# Edits to a nanobody against a Tenacibaculum DUF6438 protein

The starting design was a nanobody (VHH) modelled against a DUF6438 domain-containing protein from Tenacibaculum. It sat across the target's strands and neighbouring loops, with CDR3 supplying much of the interface.

Target sequence: MKETPLLYYGKTPCMGKCPVFDMYVYNDGKVIYKGLQNVTLEGEHKFSLSKNQLQEIEDELKKVDFNIKNETIRDLPSTILKYNGKKLSVRNKEKIKDLVRLLEKIIE

Starting design: QVQLVETGGGLVQPGGSLRLSCTASGFTSDYYSDHWVRQAPGKGLEWLSGIRGIGGETFYADSVKGRFTISRDNAKNTLYLQMNSLQPDDTAVYFCAKGHELLGDLDFHYWGQGTQVTVSS

In silico complex, binder last:
């Protein structure tokens, strides 16, 4: 079991070929990424964030509304965030798009 | 299609032993961590044990440490749970799951259907 990161960012499976991965961001800027299925970058990879990159991510995290309701109607994958004991699960990433862009840039 | 199927459950007397199996099919990645989780009647899910996809490091909940052993045979795509010194409060449906490695988090990506274990005189 891994210790709790600053932030968990992940994608859930779907019925089709949706990307599945786990990303763990730590307070010291360490990032552990596990590309699990239907991803370009497979397996475990480690990255290091600069102090500025980590600050940008933290600033965007403060804007996240963890009370957004997730629609359950369709078989679409969810984007999962876990931060500060709170969990967000959304299919529509519009309200967290700036955070998602910062996180996905790490593994480009 | 991916699938996880648990087998090996059944009725066992207190103090007895049982080995559960979880056969995976359709997976193209070995990077998932594997887990055993149980649900006793009328209770929530309890994580029991995990094994890392790469490296094979194993982890146990305090409630089963020393009695249960997780192992995996990658050639057979099969995960095992050896359960010794079983007691009536080990009675539960046992699930295997594939997913992440976060402490205390049961949001795994794939779950089996479960197999019943009953410990009774």
């Amino acid at each position: 079991m891994k210790e709790t990161p600053l932030l968990y960012y992940g994608k859930t499976p779907c019925m089709g070929k949706c990307p599945v991965f786990d990303m763990y961001v730590y307070n010291d800027g360490k990032v552990i990424y596990k590309g699990l299925q239907n991803v370009t970058l497979e397996g475990e990879h480690k990255f290091s964030l600069s102090k500025n990159q980590l600050q940008e991510i933290e600033d965007e995290l403060k804007k996240v509304d963890f009370n957004i309701k997730n629609e359950t109607i369709r078989d679409l994958p969810s984007t999962i965030l876990k931060y500060n004991g709170k969990k967000l699960s959304v299919r529509n990433k519009e309200k967290i798009k700036d955070l998602v862009r910062l996180l996905e840039k790490i593994i480009e | 299609q991916v699938q996880l199927v648990e087998t090996g459950g059944g009725l066992v007397q207190p103090g007895g032993s049982l080995r559960l199996s979880c056969t995976a099919s359709g997976f193209t990645s070995d990077y998932y961590s594997d887990h055993w989780v149980r649900q006793a009647p009328g209770k929530g899910l309890e994580w029991l044990s995990g094994i890392r996809g790469i490296g094979g490091e194993t982890f146990y909940a305090d409630s089963v440490k020393g009695r249960f052993t997780i192992s995996r045979d990658n050639a057979k795509n099969t995960l095992y749970l050896q359960m010794n010194s079983l007691q009536p409060d080990d009675t539960a449906v046992y699930f295997c799951a594939k997913g992440h490695e976060l402490l205390g988090d049961l949001d795994f990506h794939y779950w089996g259907q479960g197999t019943q274990v009953t410990v009774s005189s």

Residues are numbered sequentially along each chain, not by an antibody scheme. In CDR3, Glu101, Asp105 and Asp107 paired with target lysines, while His109 and Tyr110 lay against target Pro13. CDR1 met the target around Leu36 and Gly43, and CDR2 reached target Met1 and Glu44.

All structures and binding outcomes here were computed, and none has been measured. Each variant was made from, and compared with, the best design at that point, called the reference.

## Asp107→Gln

The bottom line on Asp107→Gln was poorer predicted binding. The CDR3 aspartate had formed salt bridges with target Lys82 and Lys87, and the variant could not be placed reliably. Glutamine can hydrogen-bond but carries no charge, which probably made it an inferior partner for these lysines.

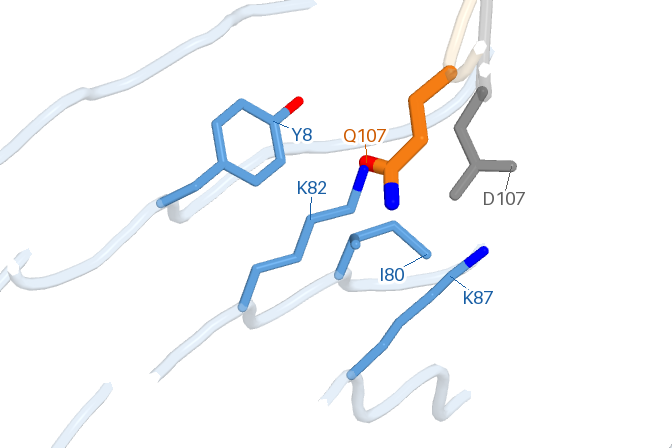
Asp107→Gln, overlaid on the reference pose, with the old side chain gray, the new one orange, and target Tyr8, Ile80, Lys82 and Lys87 blue. Each close-up shows one of several predicted models, with close polar atoms joined by dashes; some don't hold up in repeat predictions, and the text doesn't count them.

## Asp107→Lys

The predicted affinity of the Asp107→Lys variant came out behind the reference. No dependable pose emerged. A positive charge replaced the acid that had paired with target Lys82 and Lys87, so repulsion may have added to the loss of attraction.

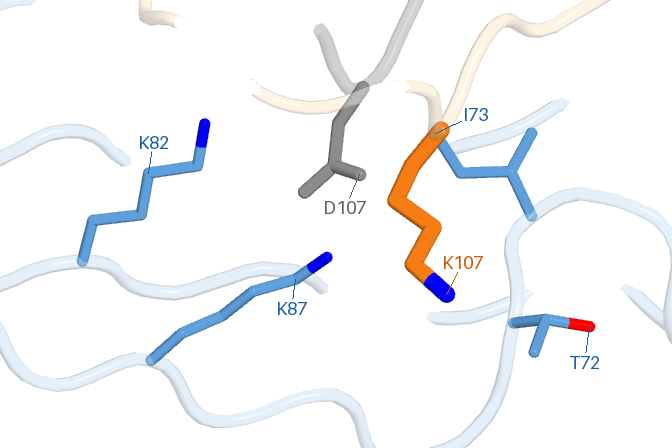
Asp107→Lys with target Thr72, Ile73, Lys82 and Lys87.

## Ser29→Leu and Gly99→Arg

With Ser29→Leu and Gly99→Arg, the nanobody was predicted to bind more loosely. Ser29 in CDR1 had hydrogen-bonded to the backbone of target Leu36, and Gly99 in CDR3 had only grazed target Asp22. Both edits added bulk, but the variant's placement was uncertain and neither could be blamed alone.

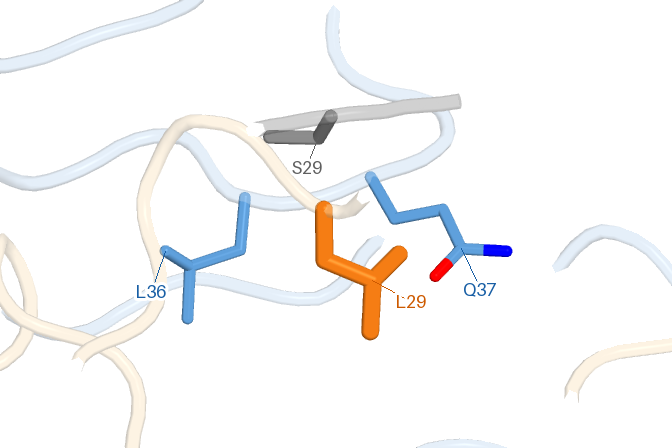
Ser29→Leu, overlaid on the reference pose, with target Leu36 and Gln37.

## Asp105→Ser

For Asp105→Ser, the computed result was poorer binding. Asp105 in CDR3 had rested against target Lys82 and formed a salt bridge with it. The variant had no trustworthy pose, though a short, neutral serine could not have kept that charge pairing, a likely reason for the decline.

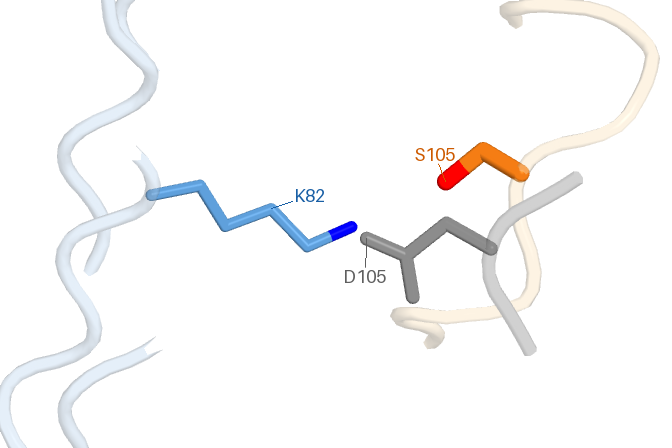
Asp105→Ser beside target Lys82.

## Leu102→Phe

Set against the reference, the Leu102→Phe variant came out ahead in predicted affinity. The CDR3 leucine had lain against target Pro5, Tyr8 and Tyr24, yet the phenylalanine made no consistent target contact.

Elsewhere, binder His100 gained packing against target Tyr8, and binder Ser29 traded its hydrogen bond to target Leu36 for packing. Binder Tyr31 shifted from target Glu42 to Glu44, which lost its salt bridge to binder Arg52. The ring may have helped indirectly by reseating the loops, but the contacts gave no clear explanation. The edit was carried forward.

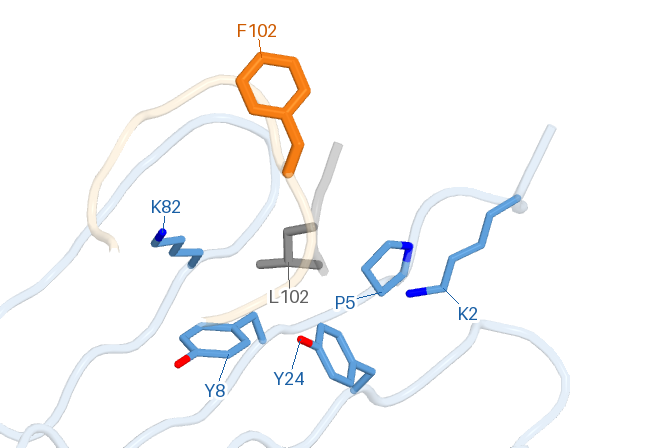
Leu102→Phe with target Lys2, Pro5, Tyr8, Tyr24 and Lys82.

## His100→Phe

With His100→Phe, the nanobody was expected to bind far more loosely. The CDR3 histidine had nestled against target Tyr8 and Asp22 while hydrogen-bonding to Lys82, and the variant found no convincing pose. Phenylalanine keeps a flat ring but lacks the nitrogens, which suggested that this partly charged site needed a ring with polar atoms.

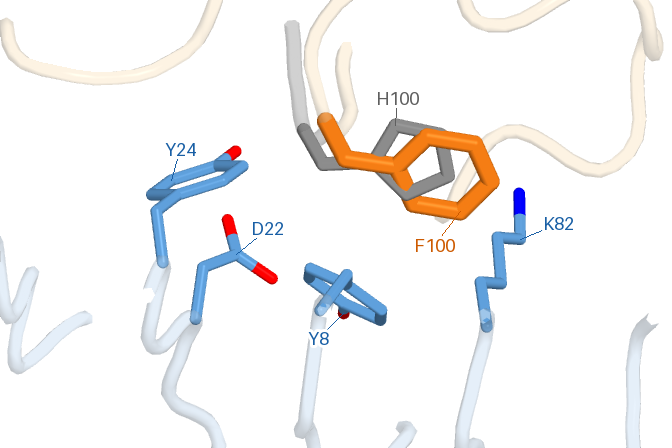
His100→Phe with target Tyr8, Asp22, Tyr24 and Lys82.

## Leu103→Phe and Gly104→Trp

The verdict on Leu103→Phe with Gly104→Trp was poorer predicted binding. In the reference CDR3, Leu103 touched target Pro5 and Tyr8, while Gly104 had no lasting target contact. The variant could not be positioned with confidence. The large rings may have crowded the loop, or the loop may have needed glycine's flexibility.

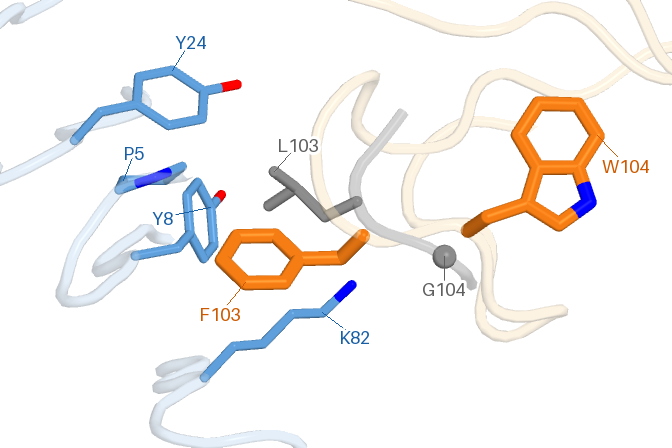
Leu103→Phe and Gly104→Trp with target Pro5, Tyr8, Tyr24 and Lys82.

## Leu103→Val

The modelled affinity of the Leu103→Val variant fell far behind the reference. Leucine had covered target Pro5 and Tyr8, whereas the valine variant had no reliable placement. Valine is also hydrophobic, but it is shorter and branches nearer the backbone, so reach and shape probably mattered here.

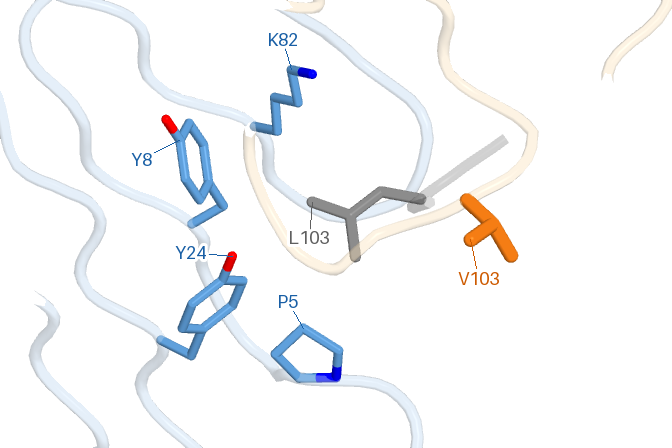
Leu103→Val, overlaid on the reference pose, with target Pro5, Tyr8, Tyr24 and Lys82.

## Tyr31→Leu and Ile54→Ser

Carrying Tyr31→Leu and Ile54→Ser, the nanobody was predicted to bind more tightly. Leu31 in CDR1 kept the tyrosine's packing against target Gly43 and Glu44. In CDR2, Ile54 had made no stable contact, whereas Ser54 hydrogen-bonded to target Glu44. A small hydroxyl plausibly suited this charged surface, although neither edit was tested alone. Both entered the reference.

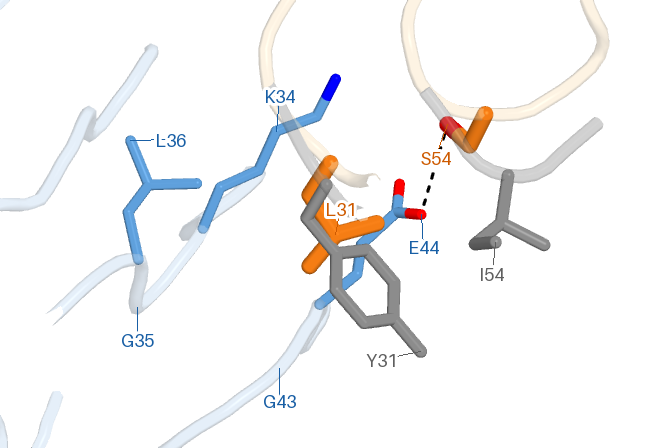
Tyr31→Leu and Ile54→Ser with target Lys34, Gly35, Leu36, Gly43 and Glu44.

## Arg52→Ser

The bottom line on Arg52→Ser was improved predicted binding. By this stage the CDR2 arginine merely brushed target Met1 and Lys34, and serine likewise only skimmed Lys34. However, binder Ser54 gained a hydrogen bond to that lysine, and binder His100 gained packing against target Asp22. Removing a long, positive side chain may have made the lysine easier to approach. The edit was kept.

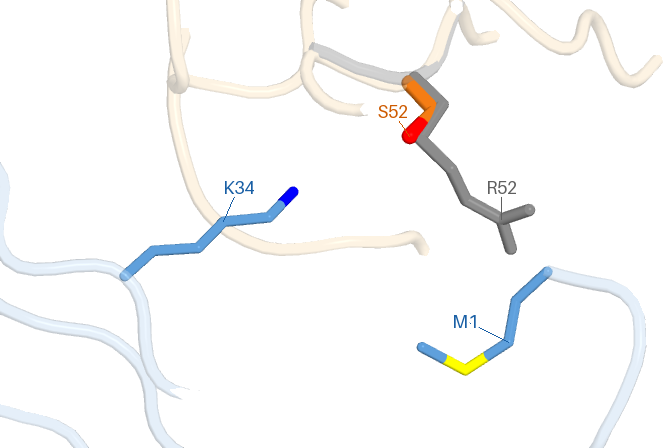
Arg52→Ser with target Met1 and Lys34.

## Tyr110→Leu

In computed affinity, the Tyr110→Leu variant trailed the reference. The CDR3 tyrosine had lain against target Pro13 and hydrogen-bonded to Gln37, while leucine scarcely reached the proline. Binder His100 also lost its packing with target Asp22, and binder Phe59 and Glu101 moved from target Met1 to Lys2. Aromatic faces pack well against proline, so both ring and hydroxyl probably contributed.

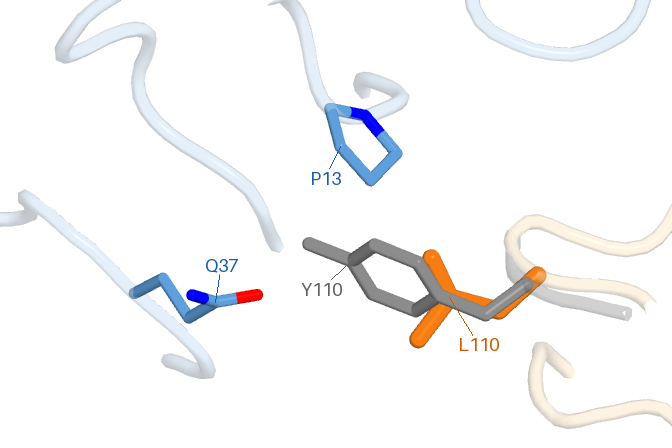
Tyr110→Leu with target Pro13 and Gln37.

## His100→Glu and Leu103→Phe

With His100→Glu and Leu103→Phe, predicted binding was far looser. Glu100 stayed against target Tyr8, hydrogen-bonded to Tyr24 and formed a salt bridge with Lys82, but lacked histidine's packing with Asp22 and Tyr24. Phe103 lost leucine's hold on target Met1, Pro5 and Tyr8, and binder Ser54 lost its bond to target Lys34. The new contacts apparently did not make up for these losses, though each edit's share remained unknown.

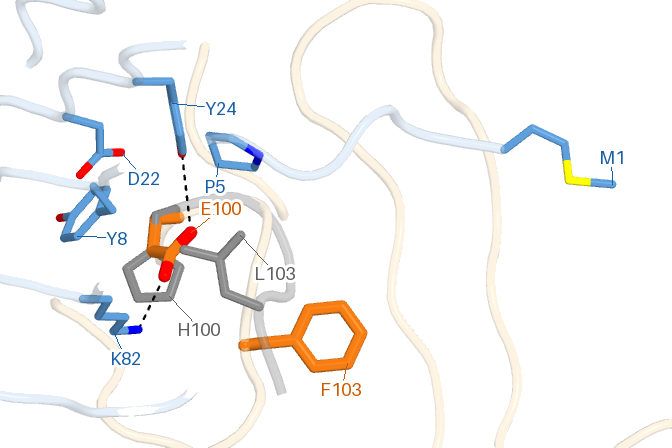
His100→Glu and Leu103→Phe with target Met1, Pro5, Tyr8, Asp22, Tyr24 and Lys82.

## Glu57→Arg

For Glu57→Arg, the prediction was poorer binding. The CDR2 glutamate had rested against target Lys2, which arginine hardly touched. Binder Phe59 and Glu101 came away from target Met1, with Phe59 moving to Lys2, and binder Ser54 no longer bonded to target Lys34. Placing a positive charge near Lys2 was the likely cause.

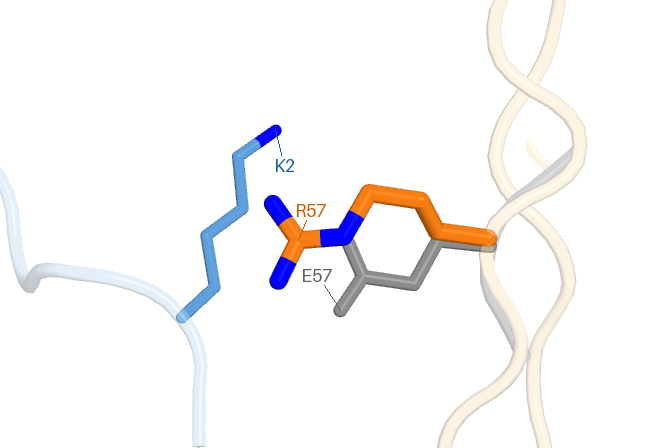
Glu57→Arg beside target Lys2.

## Ser29→Trp and Tyr110→Gln

The expected affinity of the variant with Ser29→Trp and Tyr110→Gln came out far behind the reference. Ser29 had sat against target Leu36, and Tyr110 had engaged target Pro13 and Gln37. No credible pose was obtained. Crowding in CDR1, loss of the ring in CDR3, or both could have been responsible.

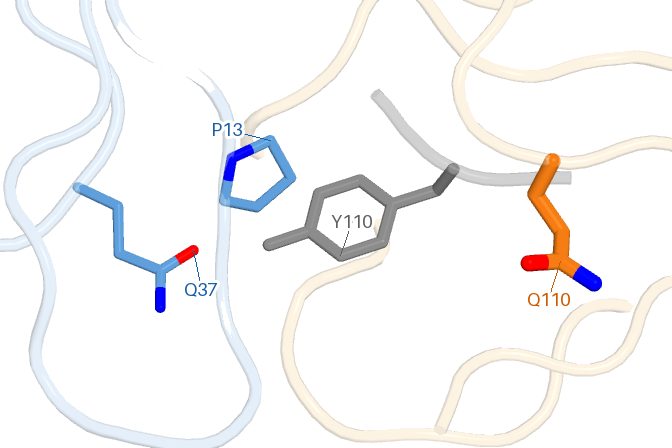
Tyr110→Gln with target Pro13 and Gln37.

## Asp107→Ser

With Asp107→Ser, the nanobody was modelled as binding more loosely. Serine hydrogen-bonded to target Lys87 but gave up the salt bridges to Lys82 and Lys87. Binder Asp105 picked up a salt bridge to Lys87, apparently without fully compensating. Together with the glutamine and lysine variants, this pointed to a need for negative charge at position 107.

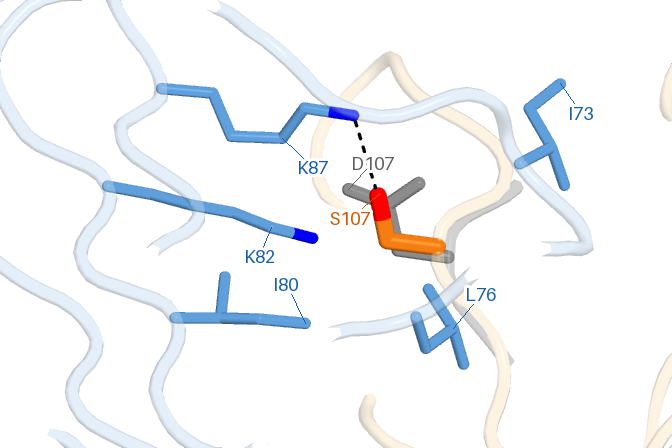
Asp107→Ser with target Ile73, Leu76, Ile80, Lys82 and Lys87.

## Ser29→Arg

The verdict on Ser29→Arg was much poorer predicted binding. Serine's packing against target Leu36 gave way to a glancing contact with Gly43. In CDR3, His100 and His109 lost their packing with target Asp22 and Val20, respectively. A long side chain here may have disturbed the nanobody's seating, consistent with the paired variants containing leucine or tryptophan at this position.

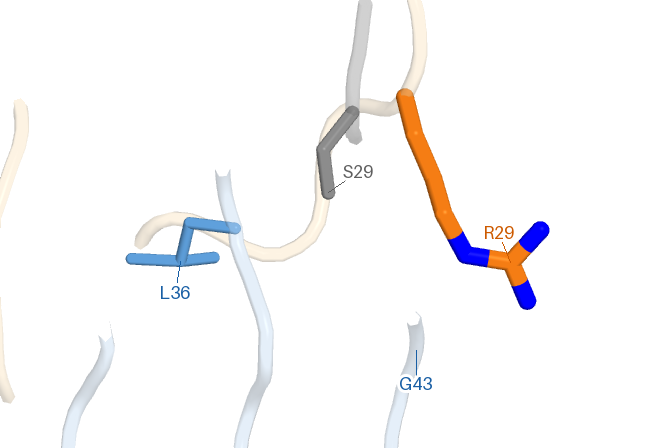
Ser29→Arg with target Leu36 and Gly43.

## Ser54→Asp

Set against the reference, the Ser54→Asp variant came out behind in predicted affinity. Serine had hydrogen-bonded to target Lys34 and Glu44. Aspartate formed salt bridges with target Lys2 and Lys34 but sat close to the negative Glu44. A hydroxyl can both donate and accept hydrogen bonds, which probably suited these mixed charges better.

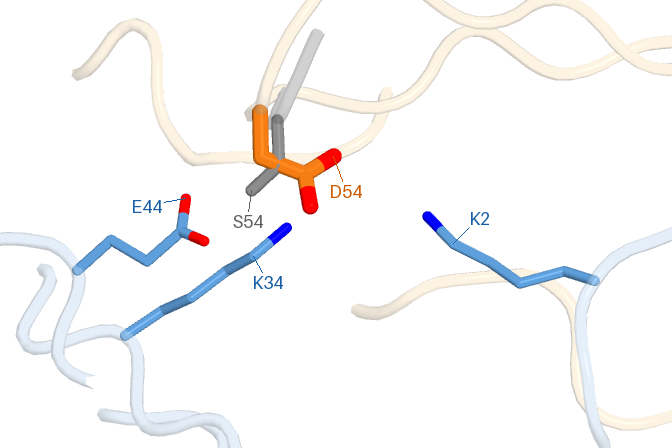
Ser54→Asp with target Lys2, Lys34 and Glu44.

## Ser54→Asp and Glu57→Trp

Carrying Ser54→Asp and Glu57→Trp, the nanobody was predicted to bind less tightly. Trp57 kept the contact with target Lys2 and added Met1, while binder Phe59 and Glu101 moved from Met1 to Lys2. Asp54 lost serine's hydrogen bonds and held no steady contact. Since Ser54→Asp was already unfavorable alone, the tryptophan's own effect remained unclear.

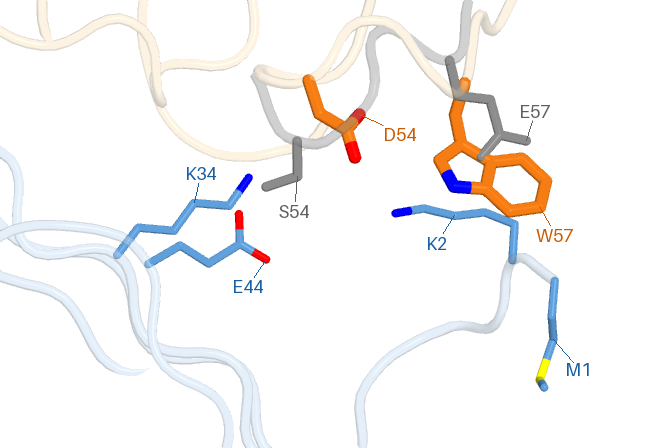
Ser54→Asp and Glu57→Trp with target Met1, Lys2, Lys34 and Glu44.

## Tyr31→Leu, Arg52→Ser, Ile54→Ser and Leu102→Phe together

The best design overall carried these four edits. Its predicted binding was far better than that of the starting design, and its interface was modelled with moderate confidence.

Final design: QVQLVETGGGLVQPGGSLRLSCTASGFTSDLYSDHWVRQAPGKGLEWLSGISGSGGETFYADSVKGRFTISRDNAKNTLYLQMNSLQPDDTAVYFCAKGHEFLGDLDFHYWGQGTQVTVSS

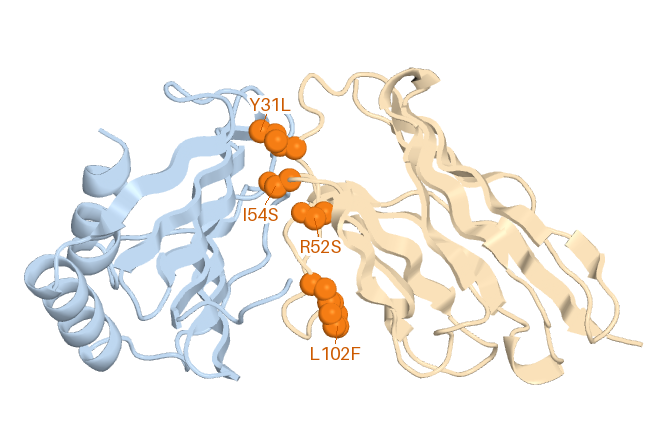
The whole final complex, with the target pale blue, the binder pale orange, and the side chains that differ from the start as orange spheres.

## What this target wants from a binder

The predictions favored a CDR3 that combined acids with closely fitted packing. Asp105 and Asp107 served the patch formed by target Lys82 and Lys87. Position 100 favored histidine's polar ring, position 103 a leucine against target Met1, Pro5 and Tyr8, and position 110 a tyrosine against target Pro13 and Gln37. Phenylalanine was preferred to leucine at 102, seemingly for indirect reasons. Binder Tyr32, Phe59, Glu101 and His109 also carried contacts but were never varied.

In the other loops, the predictions favored small residues at 29 and 52, and glutamate over arginine at 57. They also favored a neutral hydroxyl at 54, between target Lys34 and Glu44, introduced alongside leucine at 31.

They argued against neutralizing Asp105 or Asp107, placing positive charge near the target's lysines, adding bulk at 29, reshaping Leu103, or setting an acid beside target Glu44. New salt bridges did not ensure better predicted binding when they came with lost packing or a nearby like charge.